# Editing a nanobody against a galactitol phosphotransferase IIB component

The target is the galactitol-specific phosphotransferase enzyme IIB component from Clostridium sp. D5, and the binder is a 119-residue nanobody. All structures and binding effects described here are computed, not measured.

Target sequence: MKEMQIMKKIVVACGSGIATSTTVASAIRELCAEERIPVKIESIDLKNLENEIQGADIYVGIINAAEIDKTGVKYGVETINGIPFLTGVGIEEEFEKLKKILLK

Starting nanobody: QVKLEESGGGLVQAGRSLRLSCAASEHIDDLVWMGWFRQAPGKERESVAVIARDGSFISYADSVKGRFTISRDNAKKTLYLQMNSLKPEDTAVYYCAAQLPSKHRRPSWGQGTQVTVSS

Backbone model:
């Protein structure tokens, strides 16, 4: 009776470097694994965002919140703030937002 | 772990400036990120400003954007927060935090420095 869960695709992008987006992606993978939530996560260079965000369910931005919101509206994708996953401050609240999207 | 020690806090009138410093025990170019956080009485700790290892990005809380500037001096192993146009709502304990690459998921924290802004 279990419905097959479709694996959601997360794109993580940083404004000027891949090291920070890779750190955020790793944190999200670990949190999802702890809760047994299947997810596909890609760390990308922001220069490739327009191409890579096609087909993504969620954009995780490591930039100012206003810029993240603009990107979500522009490409019609759900958005998550990456800073809490980088720092650990506010991570519970932001992960709850992420989980709601992943489990739709 | 990285030991961090904040300084530069104090009592200051609204509209004035303060500069916070955070001395690190390690060379700070090895850290993934450093940042300033604050906690007002009865509130949860919040991010104020975060800077990447090489300065590749800087993120500010909306409430401080345009007034606060984060910077670092790798030679001195020091992170700074320049706080201009201070407001009473900036009153909090300010914490420095930093993270080493890939060893642990949790950052190292300083003990905090009190900033009190009077009207």
């Amino acid at each position: 009776m279990k419905e097959m869960q479709i694996m959601k695709k997360i794109v993580v992008a940083c404004g000027s470097g891949i090291a920070t987006s890779t750190t955020v992606a790793s944190a999200i993978r670990e949190l999802c694994a702890e809760e047994r939530i299947p997810v596909k996560i890609e760390s990308i260079d922001l220069k490739n965002l327009e191409n890579e965000i096609q087909g993504a369910d969620i954009y995780v931005g490591i930039i100012n919140a206003a810029e993240i919101d603009k990107t979500g509206v522009k490409y019609g994708v759900e958005t998550i703030n990456g800073i809490p996953f980088l720092t650990g401050v506010g991570i519970e609240e932001e992960f709850e937002k992420l989980k709601k999207i992943l489990l739709k | 772990q990285v030991k961090l020690e904040e300084s530069g806090g104090g009592l200051v009138q609204a509209g004035r400036s303060l500069r916070l410093s955070c001395a690190a025990s390690e060379h700070i170019d090895d850290l993934v990120w450093m940042g300033w956080f604050r906690q007002a009485p009865g509130k949860e700790r919040e991010s104020v400003a975060v800077i990447a290892r090489d300065g590749s990005f800087i993120s500010y809380a909306d409430s401080v954007k345009g007034r606060f500037t984060i910077s670092r001096d790798n030679a001195k192993k020091t992170l700074y927060l320049q706080m201009n146009s201070l407001k009473p709502e900036d009153t909090a304990v300010y914490y420095c935090a930093a993270q080493l690459p890939s060893k642990h998921r949790r950052p190292s924290w300083g003990q905090g420095t009190q900033v009190t802004v009077s009207s």

The target site combines helix residues such as I83, L86 and T87 with strand residue C14 and loop residues S16, I62 and V89. At the start, the nanobody meets it with W33 in CDR1, with S56, F57 and S59 in CDR2, and with framework residues F37 and W109.

Numbering runs sequentially along each chain, without an antibody scheme. Residues belong to the binder unless marked as the target's. Each mutant is built on and compared with the best design so far, and only improvements carry forward.

## A52→R, S56→Y, I58→L

In CDR2, A52 has no steady contact, S56 rests on target S16, and I58 grazes target N64. Should we expect these changes to leave binding intact, or alter it?

Prediction: Alter it, for the worse. No reliable pose emerges, so crowding by the bulky arginine and tyrosine is only a guess.

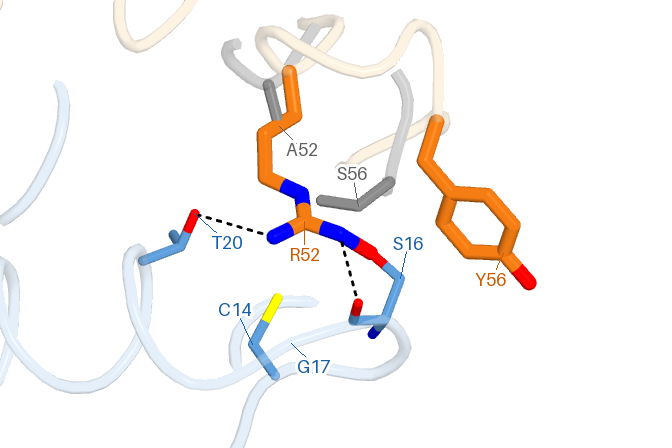
A52→R and S56→Y near target C14, S16 and T20, with old side chains gray, new ones orange and target residues blue. Only one of the repeated predictions is pictured each time, with dashes for its possible hydrogen bonds; only those that persist from model to model count as bonds in the text.

## W33→L, A52→E, F57→L

W33 lies against target L86 and T87, F57 covers target C14, I62 and I83, and A52 has no steady partner. What would you expect from this mutant?

Prediction: Weaker binding, likely, with no dependable pose. Shrinking the aromatics or placing a charge near a hydrophobic patch could be responsible.

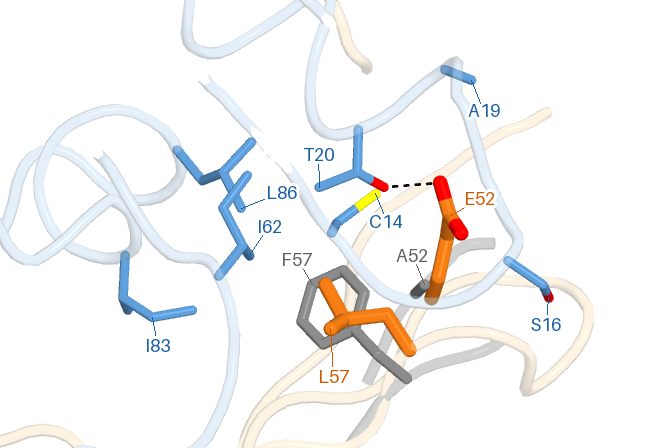
F57→L and A52→E near target C14, S16, I62 and I83.

## H104→P

H104, in CDR3, makes no lasting contact. True or false: proline here would favor binding.

Prediction: False; binding is about the same. Proline also stays clear of the target. K65 and the Y60 backbone pick up contacts with target N64, without evident benefit.

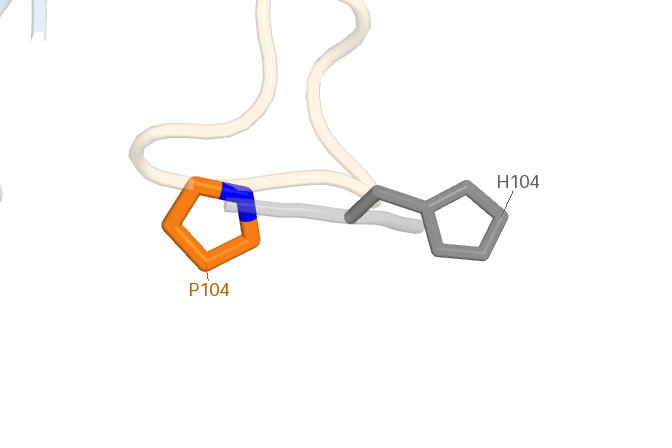
H104→P, with the old binder laid onto the new pose.

## W33→Q, S56→L, R105→F

W33 sits on target L86 and T87, S56 meets target S16, and CDR3's R105 brushes target T23 and S26. Will these changes shift binding?

Prediction: Yes, for the worse. The mutant cannot be placed with confidence. Polar glutamine may be a poor substitute for tryptophan's broad ring, though its effect is not isolated.

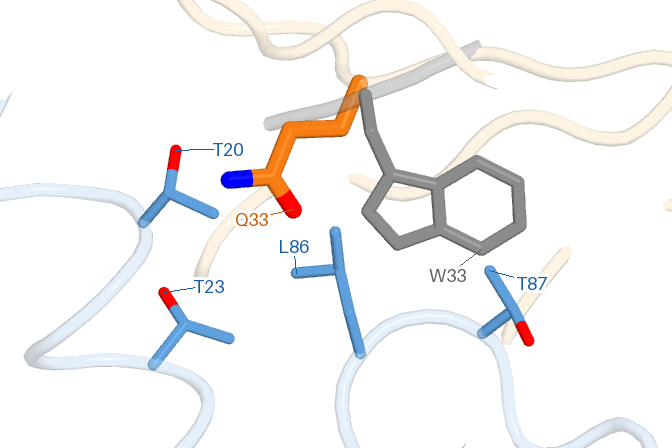
W33→Q near target T20, T23, L86 and T87, with the mutant laid onto the earlier pose.

## V50→H, A52→G, R105→I

CDR2's V50 lightly touches target I83 and T87, A52 has no steady contact, and R105 skims target T23 and S26. What should we expect here?

Prediction: Probably weaker binding. There is no trustworthy pose to explain it, although histidine may fit poorly beside the target's nonpolar I83.

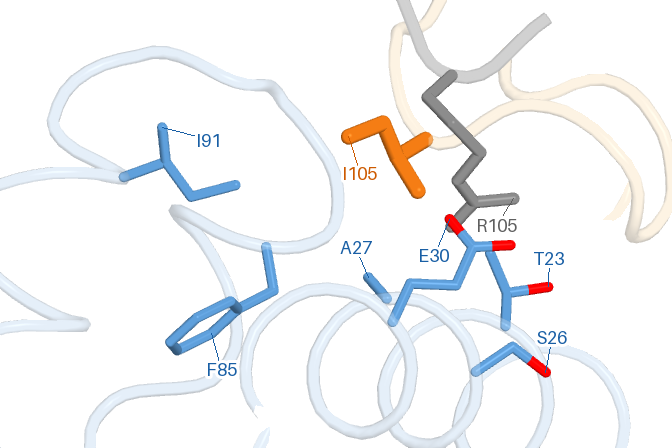
R105→I near target T23, S26, A27 and E30.

## V32→L

V32, in CDR1, has no stable contact with the target. True or false: leucine would favor binding.

Prediction: True, and the change carries forward. L32 settles against target T20 and T23, neighbors on one face of a helix. Leucine reaches one carbon farther than valine, which plausibly closes a gap to the threonines' methyl groups.

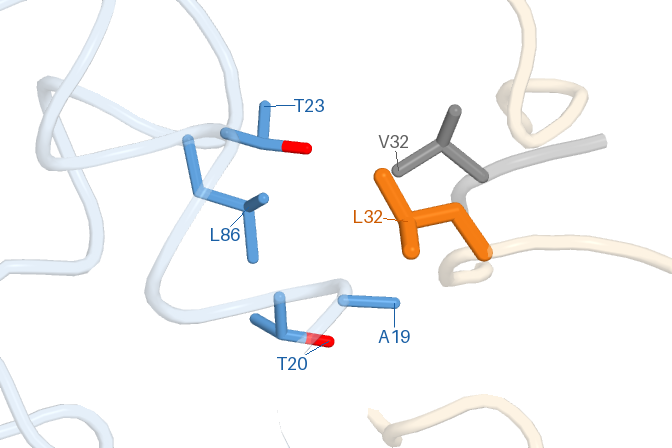
V32→L near target A19, T20, T23 and L86.

## F57→V, I58→L, R105→F

F57 now covers target C14, I62, I63 and I83, I58 grazes target N64, and R105 has no steady partner. Do these changes leave binding intact, or alter it?

Prediction: Alter it, for the better, so all three are kept. V57 loses the ring's contacts and S56 no longer packs against target S16, but L58 takes up target I62 and I83. F105 just reaches target T23 and E30. CDR2 seems to hand the hydrophobic patch from position 57 to 58, though no single change can claim the gain.

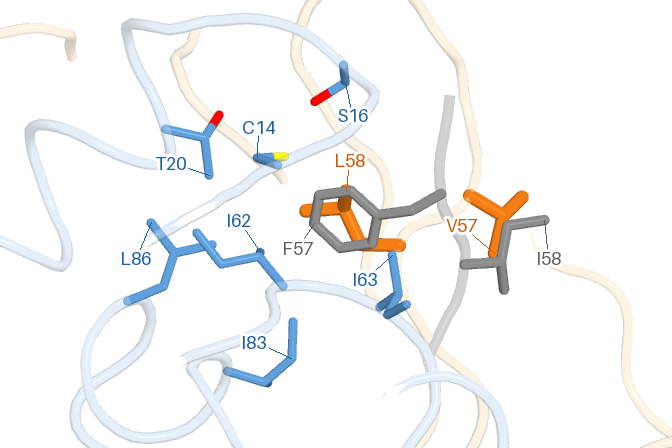
I58→L and F57→V near target C14, I62, I63 and I83.

## R53→G, Q99→A, H104→P

Neither R53 in CDR2 nor H104 holds a contact, while CDR3's Q99 brushes target L86. What would you expect from trimming all three?

Prediction: Stronger binding, probably, and this becomes the best design so far. G53 and A99 make no steady contact, P104 skims target T23 and L86, and L32 gains packing against target T20. Smaller side chains may let the loops settle closer. H104→P alone is neutral in the starting design, so its share is unclear.

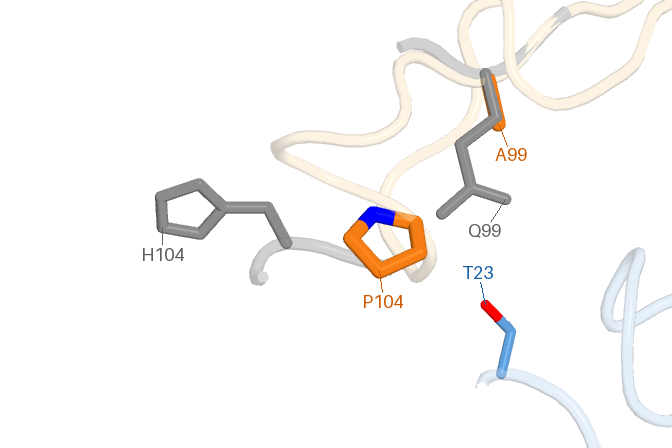
H104→P and Q99→A near target T23, with the old binder laid onto the new pose.

## V50→I, D54→T, P104→F

V50 grazes target I83 and T87, CDR2's D54 rests on target S16, and P104 skims target T23 and L86. True or false: these changes would favor binding.

Prediction: False; they strongly disfavor it. I50 keeps the same light contacts, and T54 loosens from target S16. F104 occupies target T23, S26 and A27, while F105 trades target T23 for I91. The new ring may displace its neighbor and distort CDR3, or the loss at position 54 may matter.

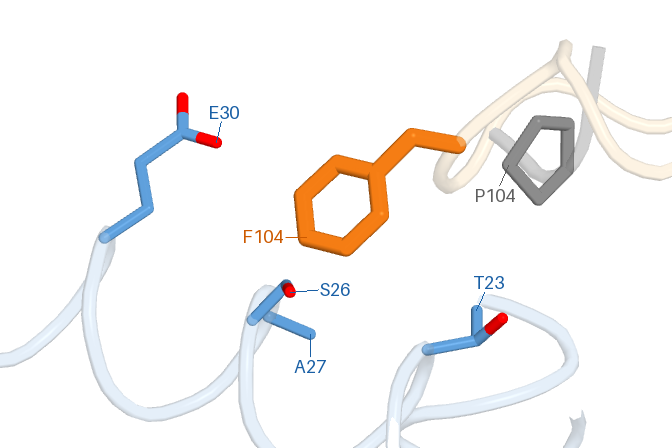
P104→F near target T23, S26, A27 and E30.

## P101→I

P101, in CDR3, has no lasting contact. Should we expect isoleucine to alter binding?

Prediction: No, binding stays about level. I101 finds no partner either, and the loop apparently manages without proline's rigidity.

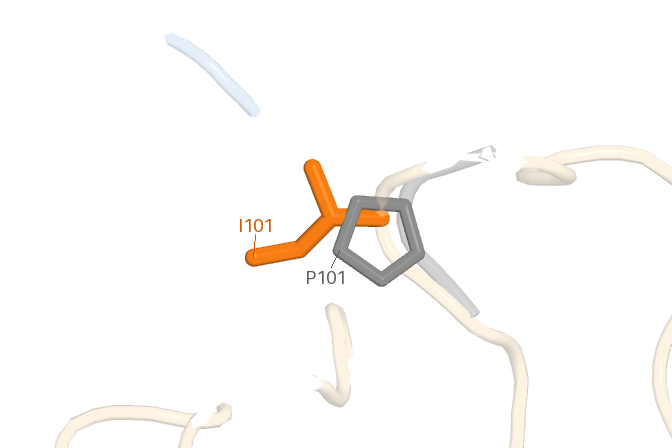
P101→I, with no target residue close enough to draw.

## D29→S, L31→F, K103→Q

D29 and L31 in CDR1 and K103 in CDR3 all lack steady contacts. What would you expect from replacing them?

Prediction: Roughly unchanged binding. None of the replacements engages the target, which probably explains why charge and size matter little here.

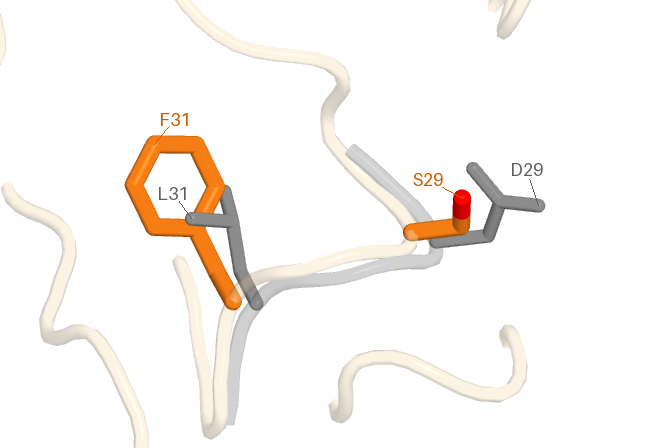
D29→S and L31→F, with no target residue close enough to draw.

## S56→T, L58→I, F105→G

S56 brushes target S16, L58 presses on target I62, and F105 lies across target T23, S26 and A27. True or false: this mutant would improve binding.

Prediction: False; binding weakens. T56 packs against target S16 and I58 against target I62 and I83, while G105 loses contact. Glycine's flexibility or isoleucine's different branching could be costly, but the contacts do not settle the cause.

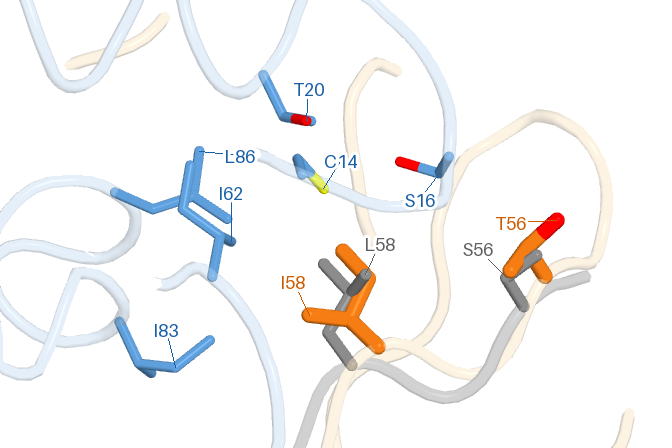
L58→I and S56→T near target C14, S16, I62 and I83.

## I28→L, F105→N, P107→A

CDR1's I28 has no steady partner, F105 covers target T23, S26 and A27, and CDR3's P107 grazes target T87. Does binding stay intact, or shift?

Prediction: It stays roughly intact, although none of the new residues holds a contact. The F105 ring thus seems dispensable, and losing its packing is unlikely to explain the previous mutant by itself.

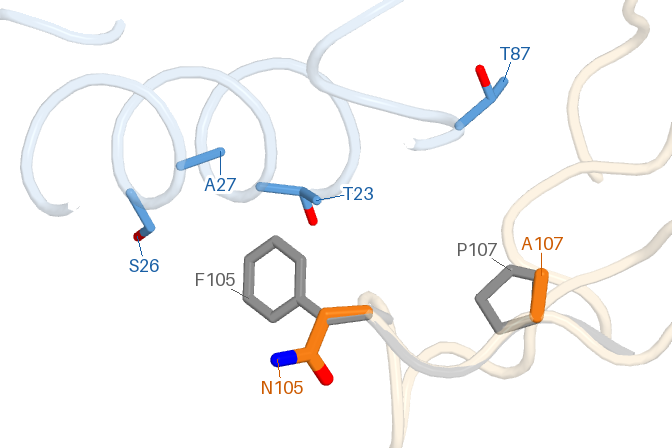
F105→N and P107→A near target T23, S26, A27 and T87.

## L32→E, A52→Y, D54→M

L32 nestles against target A19, T20 and T23, while A52 skims target S16 and D54 rests on it. What should these changes do?

Prediction: Expect much weaker binding, with no reliable pose. Burying glutamate's charge where leucine fits is a plausible cause, and tyrosine may add crowding.

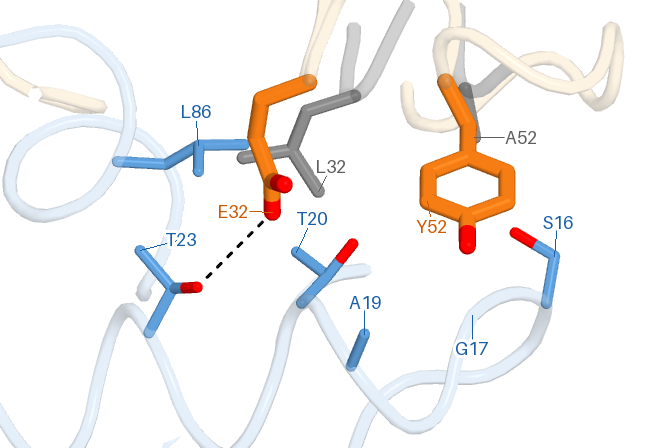
L32→E and A52→Y near target S16, A19, T20 and T23.

## W33→Y, A52→H, F105→N

W33 lies on target L86 and T87 and hydrogen-bonds to that leucine's backbone. A52 brushes target S16, and F105 covers target T23, S26 and A27. True or false: these changes would favor binding.

Prediction: False; binding is far worse. Y33 keeps the packing but loses the hydrogen bond, and N105 only grazes target T23 and F85. H52 meets target S16 and hydrogen-bonds to target T20, and S56 bonds to target S16. Meanwhile, L32 loses its packing on target A19, T20 and T23. Histidine may be wedging leucine away, at a cost the new polar contacts cannot repay.

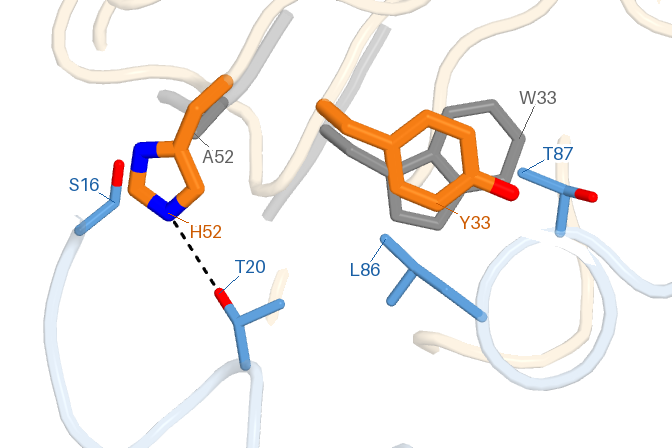
W33→Y and A52→H near target S16, T20, L86 and T87.

## D30→N

D30, in CDR1, makes no stable contact. Will removing its charge alter binding?

Prediction: No, binding is essentially intact. N30 also stays off the target, suggesting this charge contributes little.

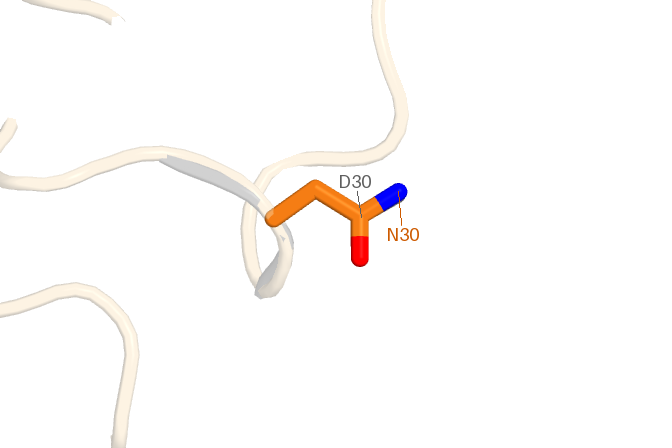
D30→N, with no target residue close enough to draw.

## L31→F

L31 has no steady partner. What would you expect from phenylalanine on its own?

Prediction: Much the same binding. F31 makes no lasting contact, so its extra hydrophobic surface presumably goes unused.

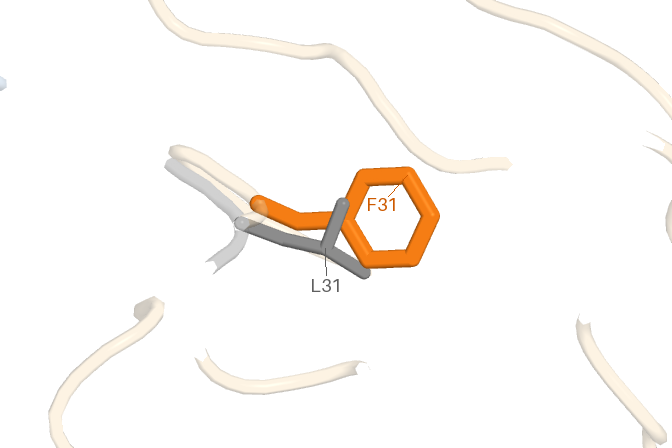
L31→F, with no target residue close enough to draw.

## K103→D

K103 holds no contact with the target. True or false: reversing its charge would favor binding.

Prediction: False; binding is largely unaffected. D103 is also unengaged, and as with glutamine earlier, the position appears indifferent to charge.

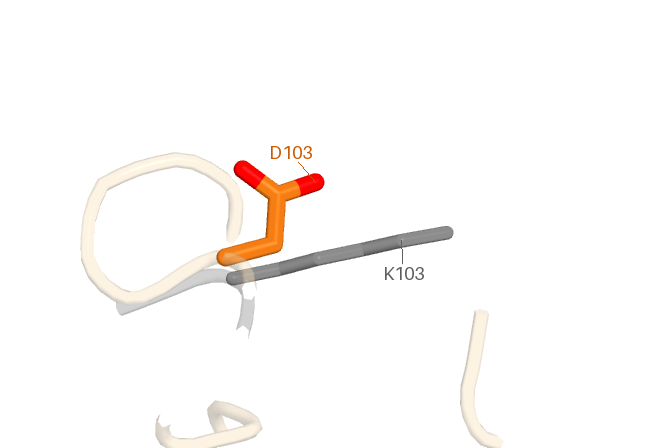
K103→D, with no target residue close enough to draw.

## L58→A

L58 presses against target I62. Should we expect alanine to leave binding intact, or alter it?

Prediction: Alter it, for the worse. A58 only skims target S16, I62, I63, N64 and I83. S56 gains a hydrogen bond to target S16, while E44 comes close to the like-charged target E93. Alanine is probably too short to fill the hydrophobic patch, and repulsion may add to the loss.

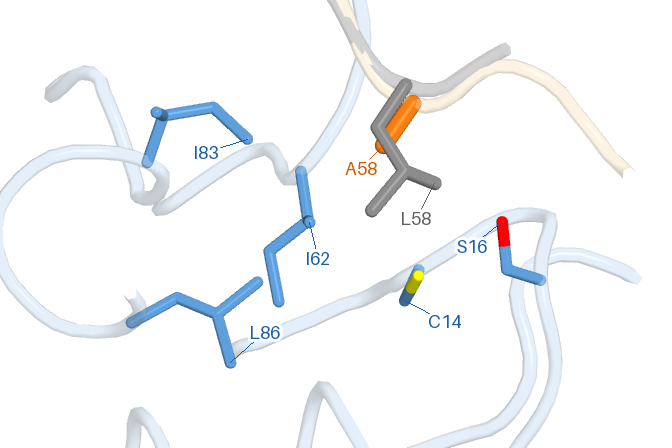
L58→A near target C14, S16, I62, I83 and L86.

## The final design

The best design overall carries V32→L, R53→G, F57→V, I58→L, Q99→A, H104→P and R105→F. Its predicted binding is far better than the starting nanobody's, with moderate confidence in the modelled interface.

Final sequence: QVKLEESGGGLVQAGRSLRLSCAASEHIDDLLWMGWFRQAPGKERESVAVIAGDGSVLSYADSVKGRFTISRDNAKKTLYLQMNSLKPEDTAVYYCAAALPSKPFRPSWGQGTQVTVSS

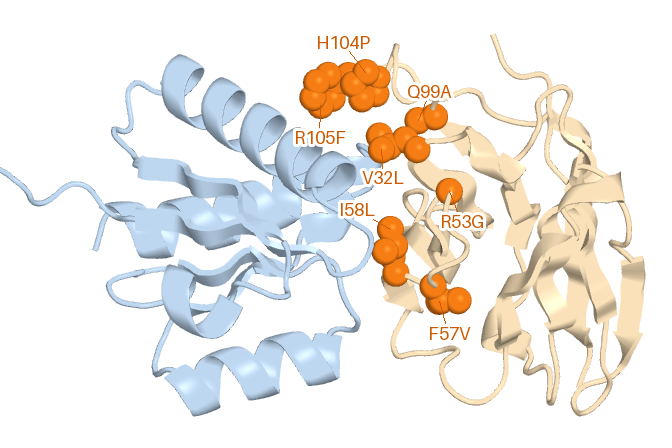
The final complex, with the target pale blue, the binder pale orange and side chains that differ from the start as orange spheres.

## What this target wants from a binder

The predictions favor hydrophobic side chains long enough to reach the target's nonpolar surfaces. Single changes support two leucines: L32 against target A19, T20 and T23, where valine does worse, and L58 against target I62, where alanine does worse.

They also favor keeping W33, whose ring covers target L86 and T87 while donating a backbone hydrogen bond, though it is never changed alone. F37 and W109 lie on target V89, with F37 also on target T87, and S59 meets target I83; these positions are untested. D54 rests on target S16. F105 covers target T23, S26 and A27 but appears replaceable.

The predictions lean against a charge at 32, a large ring at 104 and replacing A52, with the caution that all of that evidence comes from combined changes. Changes at positions that stay off the target, such as 30, 31, 101 and 103, bring no predicted gain.